Researcher: The starting design is a nanobody against a cyclic diguanosine monophosphate-binding protein from Gammaproteobacteria.

Target: MSEHRHFTRIEFDADTRISQGEDVWSVELIDISLNGVLFKQPENWLINPGKALFVNIHLSDQNIIKMECQLVHTTEEEVGCQCKHIDLDSITLLKRLVELNVGSEEMLERELSALIQ

Starting binder: EVQLVESGGGLVQPGGSLTLSCAASGSTFGINDMAWYRQAPGKKRELVAGIGSRGSALYMDSVKGRFTISRDNAKNSVYLQMNSLRAEDTAVYYCAAVKGFLLLRNFEWDYWGQGTLVTVSS

Predicted structure:
């Protein structure tokens, strides 16, 4: 029996900044999961789609989720990115955020295992 | 190039304690996550604990509650306090580190130490 890989997506509003090289955009976050982010396309969105995007999500001054992401789709209104790399501090924060929204540590551990494998 | 050097291994009785240390030297700018792995004879190397540059820690189930990972960023060092040691904790313990903004997709660490032996025997 095979299981589908599904990552819980959380609608979440936090100060979110995207960077590529020296360029930085403040964006409206639509949702976040253990595997990536979805945000509204900001004004003056001029990126190199083949290069990594760095995502910083400010939960507080001291709690920032940092991801290295790859662009996976763009519509007129939305940009979707897949998380390629995340550090231990950031995955710990993200895990806690997802846990609070799903209410099950067991479900969270399964999702984390699927991401890390 | 970064060199990782472990110390603190030795022989200890079941129920005893040891503190392992790992110091990074060389071009240490950009070291991010650090971890301890162990390898028992004939077994695959397995993650024991990991720690982020801001102190977030992750432990494998078999050591939760008995082992504590910590780090001193000023010394580029990571530590493993091992309490309530059991025979199955016998292994060579390795320190690992990764540079930059990289982690976890494939557990590909950039640097590894040579290891320190821990033997738990009555």
């Amino acid at each position: 029996m095979s299981e589908h890989r599904h990552f819980t997506r959380i609608e979440f509003d936090a100060d979110t900044r995207i960077s590529q090289g020296e360029d930085v955009w403040s964006v409206e976050l639509i949702d976040i999961s253990l595997n990536g982010v979805l945000f509204k396309q900001p004004e003056n969105w001029l990126i190199n789609p083949g290069k990594a995007l760095f995502v910083n999500i400010h939960l507080s001054d001291q709690n920032i989720i940092k991801m290295e992401c790859q662009l996976v789709h763009t519509t007129e209104e939305e940009v979707g990115c897949q998380c390629k790399h995340i550090d231990l501090d950031s995955i710990t924060l993200l895990k806690r955020l997802v846990e609070l929204n799903v209410g099950s540590e067991e479900m969270l551990e399964r999702e984390l295992s699927a991401l890390i494998q | 190039e970064v060199q990782l050097v472990e110390s603190g291994g030795g022989l200890v009785q079941p129920g005893g304690s040891l503190t392992l240390s790992c110091a990074a030297s060389g071009s240490t700018f950009g070291i991010n996550d650090m971890a301890w792995y162990r390898q028992a004879p004939g077994k695959k190397r397995e993650l024991v604990a990991g720690i982020g540059s801001r102190g977030s820690a992750l432990y494998m189930d078999s050591v939760k509650g008995r082992f504590t990972i910590s780090r001193d960023n000023a010394k580029n060092s990571v530590y493993l306090q091992m309490n309530s040691l059991r025979a199955e904790d016998t292994a060579v313990y390795y320190c690992a580190a990764v540079k930059g903004f990289l982690l976890l997709r494939n557990f590909e660490w950039d640097y590894w130490g040579q290891g320190t032996l821990v033997t738990v025997s009555s």

How does it sit?

Modeller: All structures and outcomes here are computed predictions about the interface, not measurements. Numbering runs sequentially along each chain, without an antibody scheme. The binder's CDR2 loop, Ser53 to Ser56, surrounds target Asp89 with backbone hydrogen bonds. In CDR1, Asp33 rests against target Asp87 and Leu88. In CDR3, Phe101 lies on target Phe54 and Lys66 through Glu68, while Phe107 meets target Ile116.

Researcher: What happens with binder Gly52 to Tyr, in CDR2?

Modeller: The variant ranks far lower and has no reliable pose. Gly52 only grazes target Leu88 and Asp89, but there may be no room for a ring beside them.

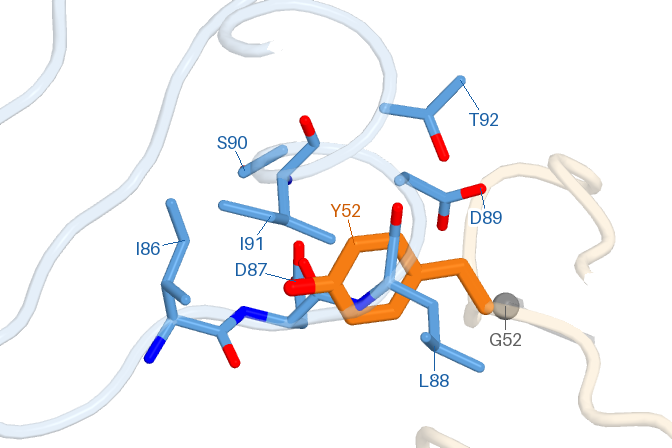
Gly52 to Tyr on the earlier pose, with the old residue gray, the new one orange and target Ile86 through Thr92 blue. The close-ups each come from a single predicted structure, whose polar contacts are dashed; some don't hold up in repeat predictions, and the text doesn't count them.

Researcher: And Asp33 to Asn?

Modeller: It is far less likely to bind, by the model. Asp33 hydrogen-bonds to the backbone of target Leu88, and with Asn the binder cannot be placed confidently. The shapes are similar, so the site may need a carboxylate, the stronger hydrogen-bond acceptor.

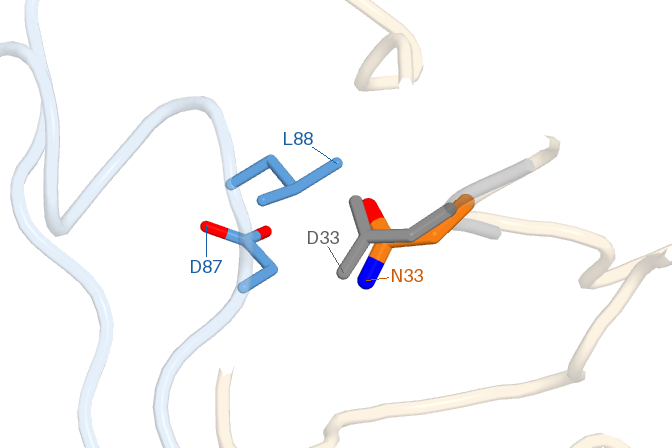
Asp33 to Asn beside target Asp87 and Leu88.

Researcher: What about Arg105 to Asn, in CDR3?

Modeller: Predicted affinity is higher, and this becomes the baseline. Arg brushes target Asn35 and Leu115 through Gln117, while Asn makes no lasting contact. No new bond explains the gain; perhaps a long, charged side chain is a burden here.

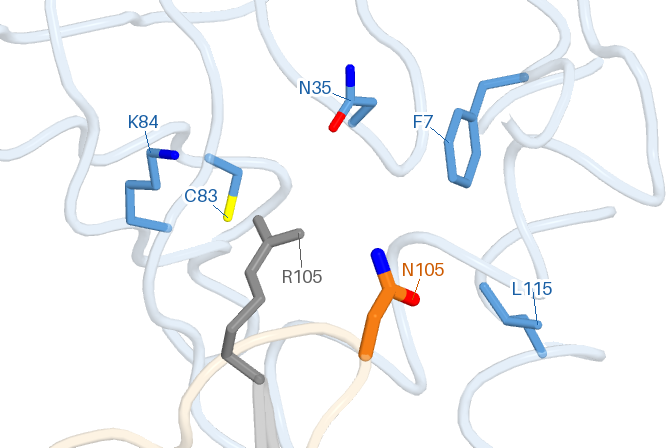
Arg105 to Asn near target Asn35, Lys84 and Leu115.

Researcher: How do Asn32 to Ser, Arg54 to Asn and Phe107 to Leu fare together?

Modeller: They rank far lower, with no dependable pose. In the baseline, Asn32 skims target Asp87, Arg54 forms salt bridges with target Asp87 and Asp89, and Phe107 leans on target Leu88. The blame cannot be assigned to one edit.

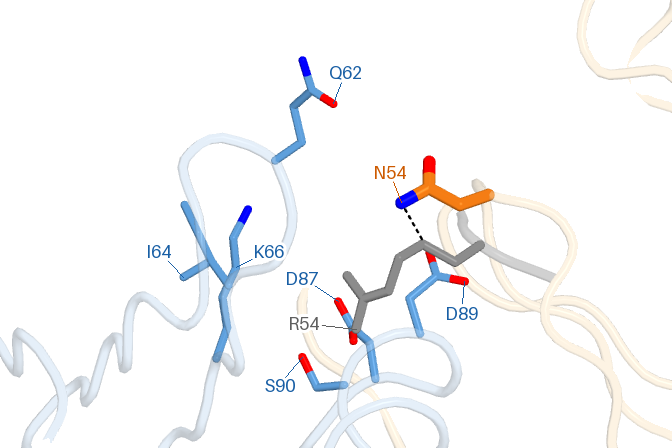
Arg54 to Asn near target Ile64, Asp87 and Asp89.

Researcher: And Phe107 to Leu alone?

Modeller: That is expected to reduce affinity. The ring's contact with target Leu88 disappears, and Leu hardly reaches target Ile116. It probably fills this hydrophobic patch less well.

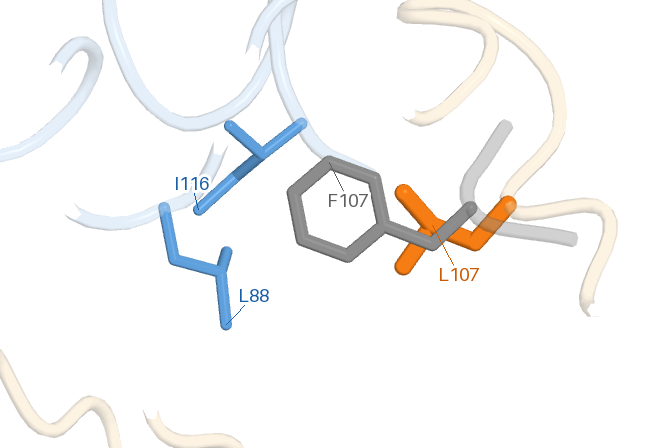
Phe107 to Leu with target Leu88 and Ile116.

Researcher: What does Leu103 to Val do in CDR3?

Modeller: Predicted affinity is lower. Both side chains rest on target His85, so the contacts do not explain the difference.

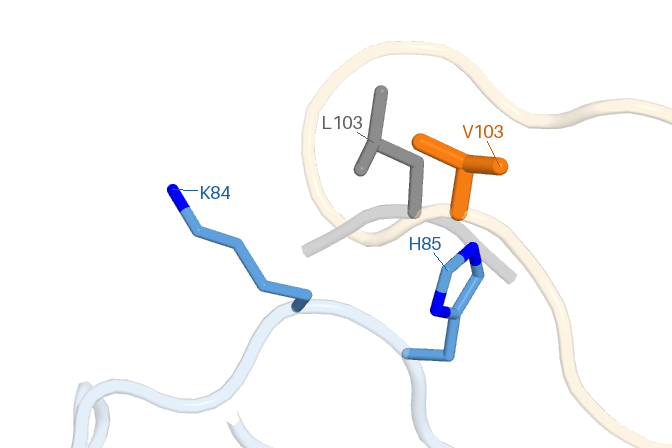
Leu103 to Val beside target Lys84 and His85.

Researcher: What about combining Arg54 to Asn, Leu103 to Arg and Phe107 to Leu?

Modeller: The variant ranks lower. Asn54 hydrogen-bonds to target Asp89 but gives up Arg's salt bridges. Arg103 stays on target His85, and position 107 shifts from target Leu88 to Ile116. Leu107 is unfavorable alone and may contribute here. The baseline still carries only Asn105.

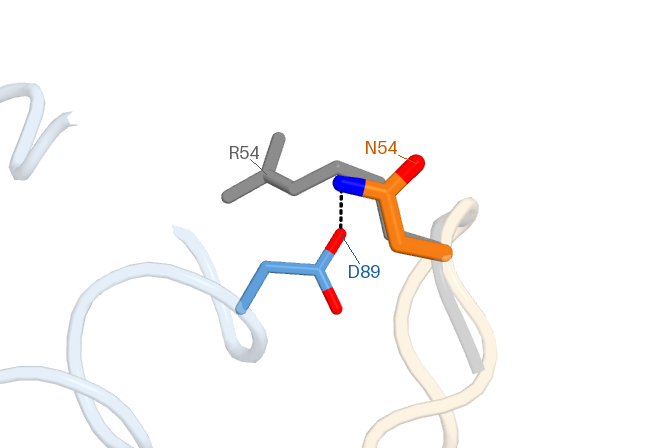
Arg54 to Asn at target Asp89, with the old binder laid onto the new pose.

Researcher: And Ser56 to Arg, Phe101 to Met and Leu103 to Arg?

Modeller: Together they are expected to enhance affinity, and all three join the baseline. Arg56 keeps the backbone bond to target Asp89 and adds a salt bridge to it, plus a hydrogen bond to target Asn63 and packing against target Leu93. Met101 covers less than Phe, retaining target Lys66, His85 and Ile86, while Arg103 only skims target Lys84 and His85. Arg56 is a plausible source of the gain, but no variant isolates it.

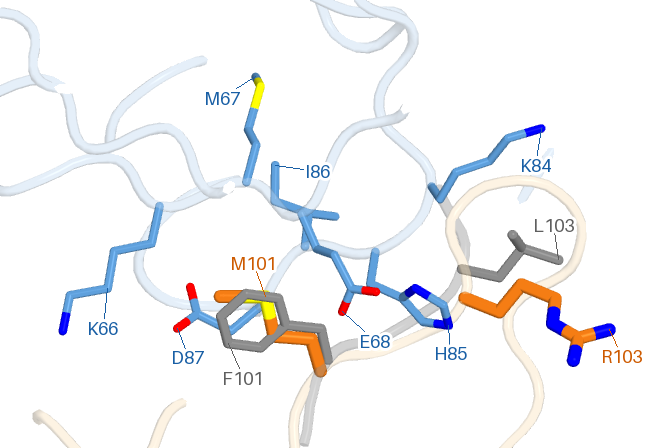
Phe101 to Met and Leu103 to Arg near target Lys66, His85 and Ile86, with the old binder laid onto the new pose.

Researcher: How about Arg54 to Asp with Arg56 to Lys?

Modeller: The pair is far less likely to bind, by the model, and yields no trustworthy pose. Both arginines contact target Asp89 in the baseline. Asp54 might repel that carboxylate, and Lys might not reproduce Arg56's hydrogen bonding; the two effects cannot be separated.

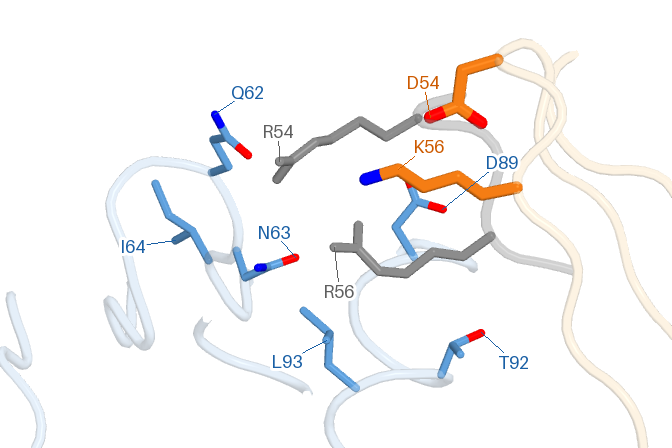
Arg54 to Asp and Arg56 to Lys near target Asn63, Asp89 and Leu93.

Researcher: What happens with Met101 to Arg?

Modeller: Predicted affinity is lower. Arg keeps target His85 and Ile86, reaches target Phe54 and forms a salt bridge with target Glu68, but loses target Lys66. Nonpolar packing seems to suit this strand surface better than an added charge pair.

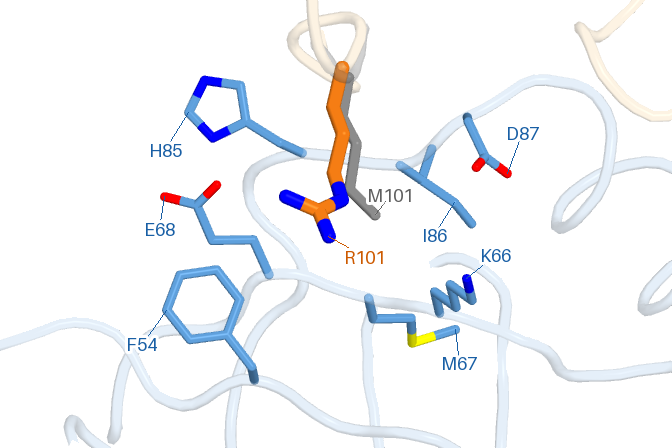
Met101 to Arg among target Phe54, Lys66, Glu68 and His85.

Researcher: And Asp33 to Val?

Modeller: It ranks far lower, with no convincing placement. Val removes a negative charge close to target Asp89, but its side chain cannot hydrogen-bond to the backbone of target Leu88. As with Asn, losing the carboxylate appears costly.

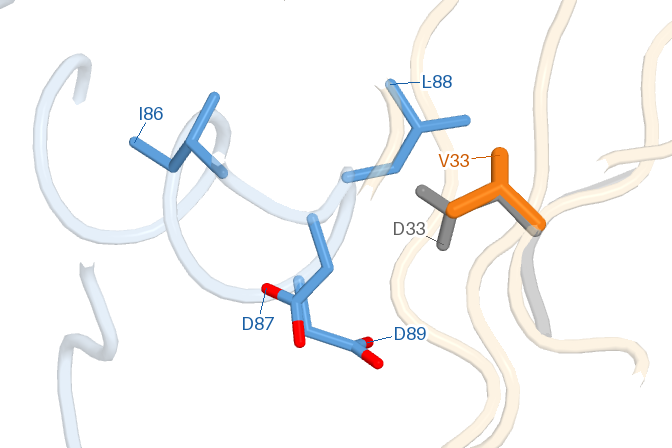
Asp33 to Val on the earlier pose, beside target Ile86 through Asp89.

Researcher: What about Asn106 to Arg, in CDR3?

Modeller: It is expected to reduce affinity. Asn lightly touches target Leu115 and Gln117, whereas Arg finds no stable partner. Such faint contacts offer only a partial explanation.

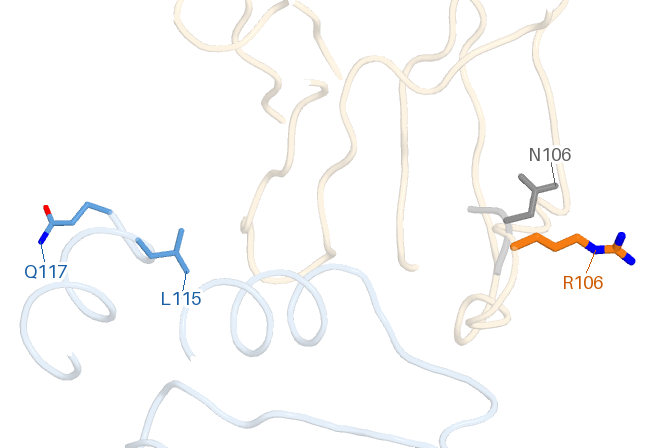
Asn106 to Arg near target Leu115 and Gln117.

Researcher: How does Phe107 to Ile fare?

Modeller: It ranks about the same, so Phe stays. Ile keeps target Ile116 and loses target Ile91. A ring therefore seems dispensable in this baseline, although Leu fares worse in the earlier one; shape or the surrounding edits may matter.

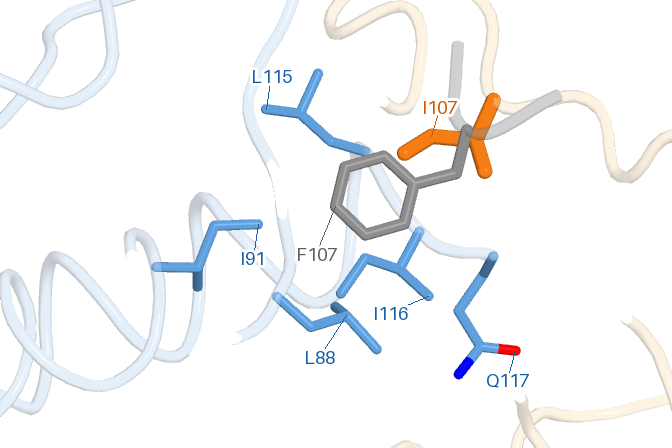
Phe107 to Ile among target Leu88, Ile91 and Ile116.

Researcher: And Asn32 to Met, in CDR1?

Modeller: Predicted affinity is essentially unchanged, and Asn stays. Its glancing contact with target Asp87 goes, as does binder Asp33's packing there, while binder Arg54 and Arg56 gain contacts. These shifts may cancel out.

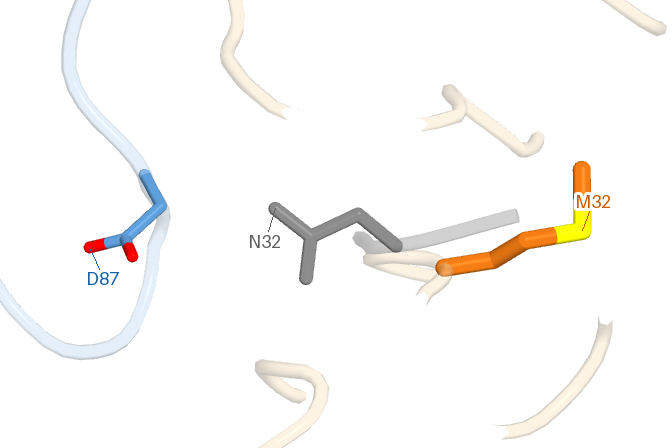
Asn32 to Met beside target Asp87.

Researcher: What about Arg54 to Asn with Asn105 to Pro?

Modeller: This variant is more likely to bind, by the model, and becomes the baseline. Arg54 has no salt bridge to lose by now, and Asn keeps its contacts with target Asp89 while adding a side-chain hydrogen bond. Pro105, like Asn, just grazes target Leu115, though it may stiffen CDR3. In the binder's framework, Met60 gains target Ile116, and Lys64 forms salt bridges with target Glu105 and Glu109. Neither edit can take sole credit, and Asn54 also appears in two losing combinations.

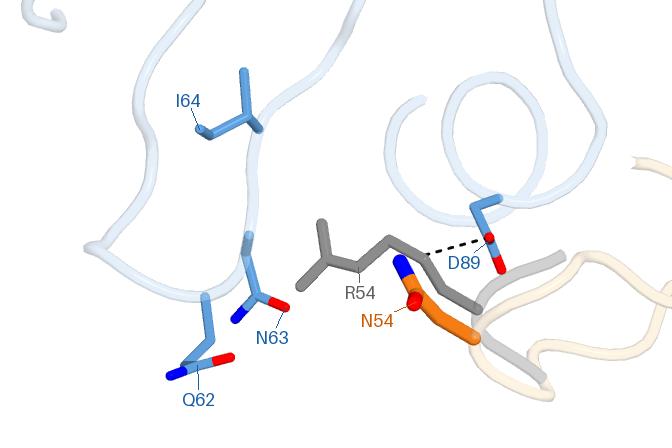
Arg54 to Asn near target Gln62, Asn63, Ile64 and Asp89.

Researcher: And Asn54 to Arg with Met101 to Arg?

Modeller: That ranks lower. Arg54 touches target Asp89 without Asn's hydrogen bonds, and binder Arg56 loses its salt bridge there. Arg101 pairs with target Glu68 but leaves target Lys66 and Met67. Since Arg101 is unfavorable alone, the cost of Arg54 is uncertain.

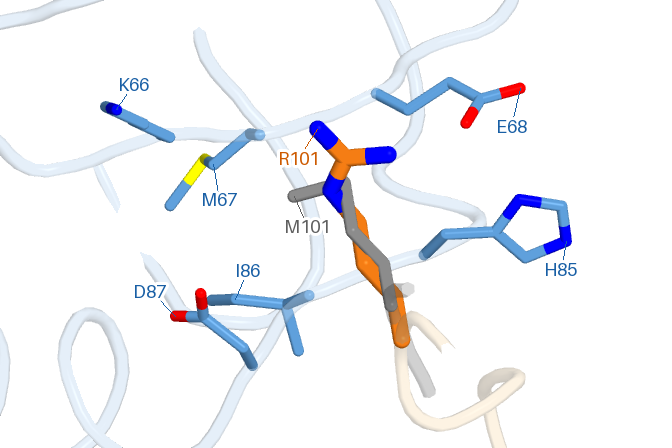
Met101 to Arg among target Lys66, Met67, Glu68 and His85.

Researcher: Which design is best overall?

Modeller: The one carrying Arg54 to Asn, Ser56 to Arg, Phe101 to Met, Leu103 to Arg and Arg105 to Pro. It ranks far higher than the start, with a confidently predicted interface.

Final binder: EVQLVESGGGLVQPGGSLTLSCAASGSTFGINDMAWYRQAPGKKRELVAGIGSNGRALYMDSVKGRFTISRDNAKNSVYLQMNSLRAEDTAVYYCAAVKGMLRLPNFEWDYWGQGTLVTVSS

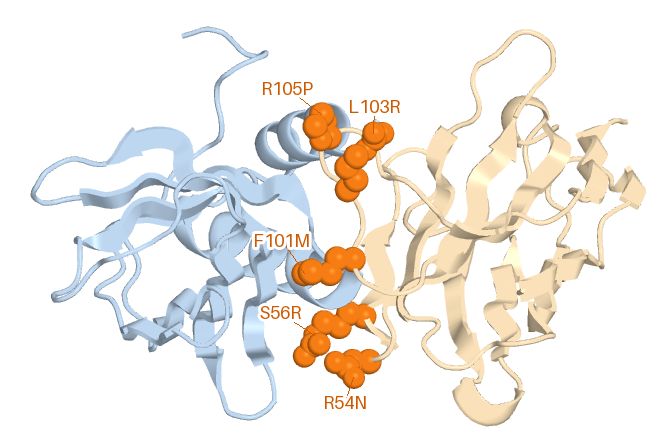
The final complex, with the target pale blue, the binder pale orange and side chains that differ from the start as orange spheres.

Researcher: What does this target want from a binder?

Modeller: The predictions favor surrounding target Asp89 with hydrogen-bond donors, here the CDR2 backbone, Asn54 and Arg56, although those two side chains are only assessed in combinations. Nearby, they favor a tiny Gly at binder position 52 and Asp at 33, bonded to the backbone of target Leu88.

In CDR3, they favor nonpolar Met at 101 and Phe or Ile at 107. Binder Leu102, Leu104 and Asn106 make backbone hydrogen bonds with target Ile86, Lys84 and Leu115 respectively, while position 105 does better without Arg.

They disfavor Tyr at binder position 52, Asn or Val at 33, Arg at 101 or 106, Val at 103, Leu at 107, and Asp54 paired with Lys56. As position 101 suggests, a new salt bridge may not repay the packing it displaces.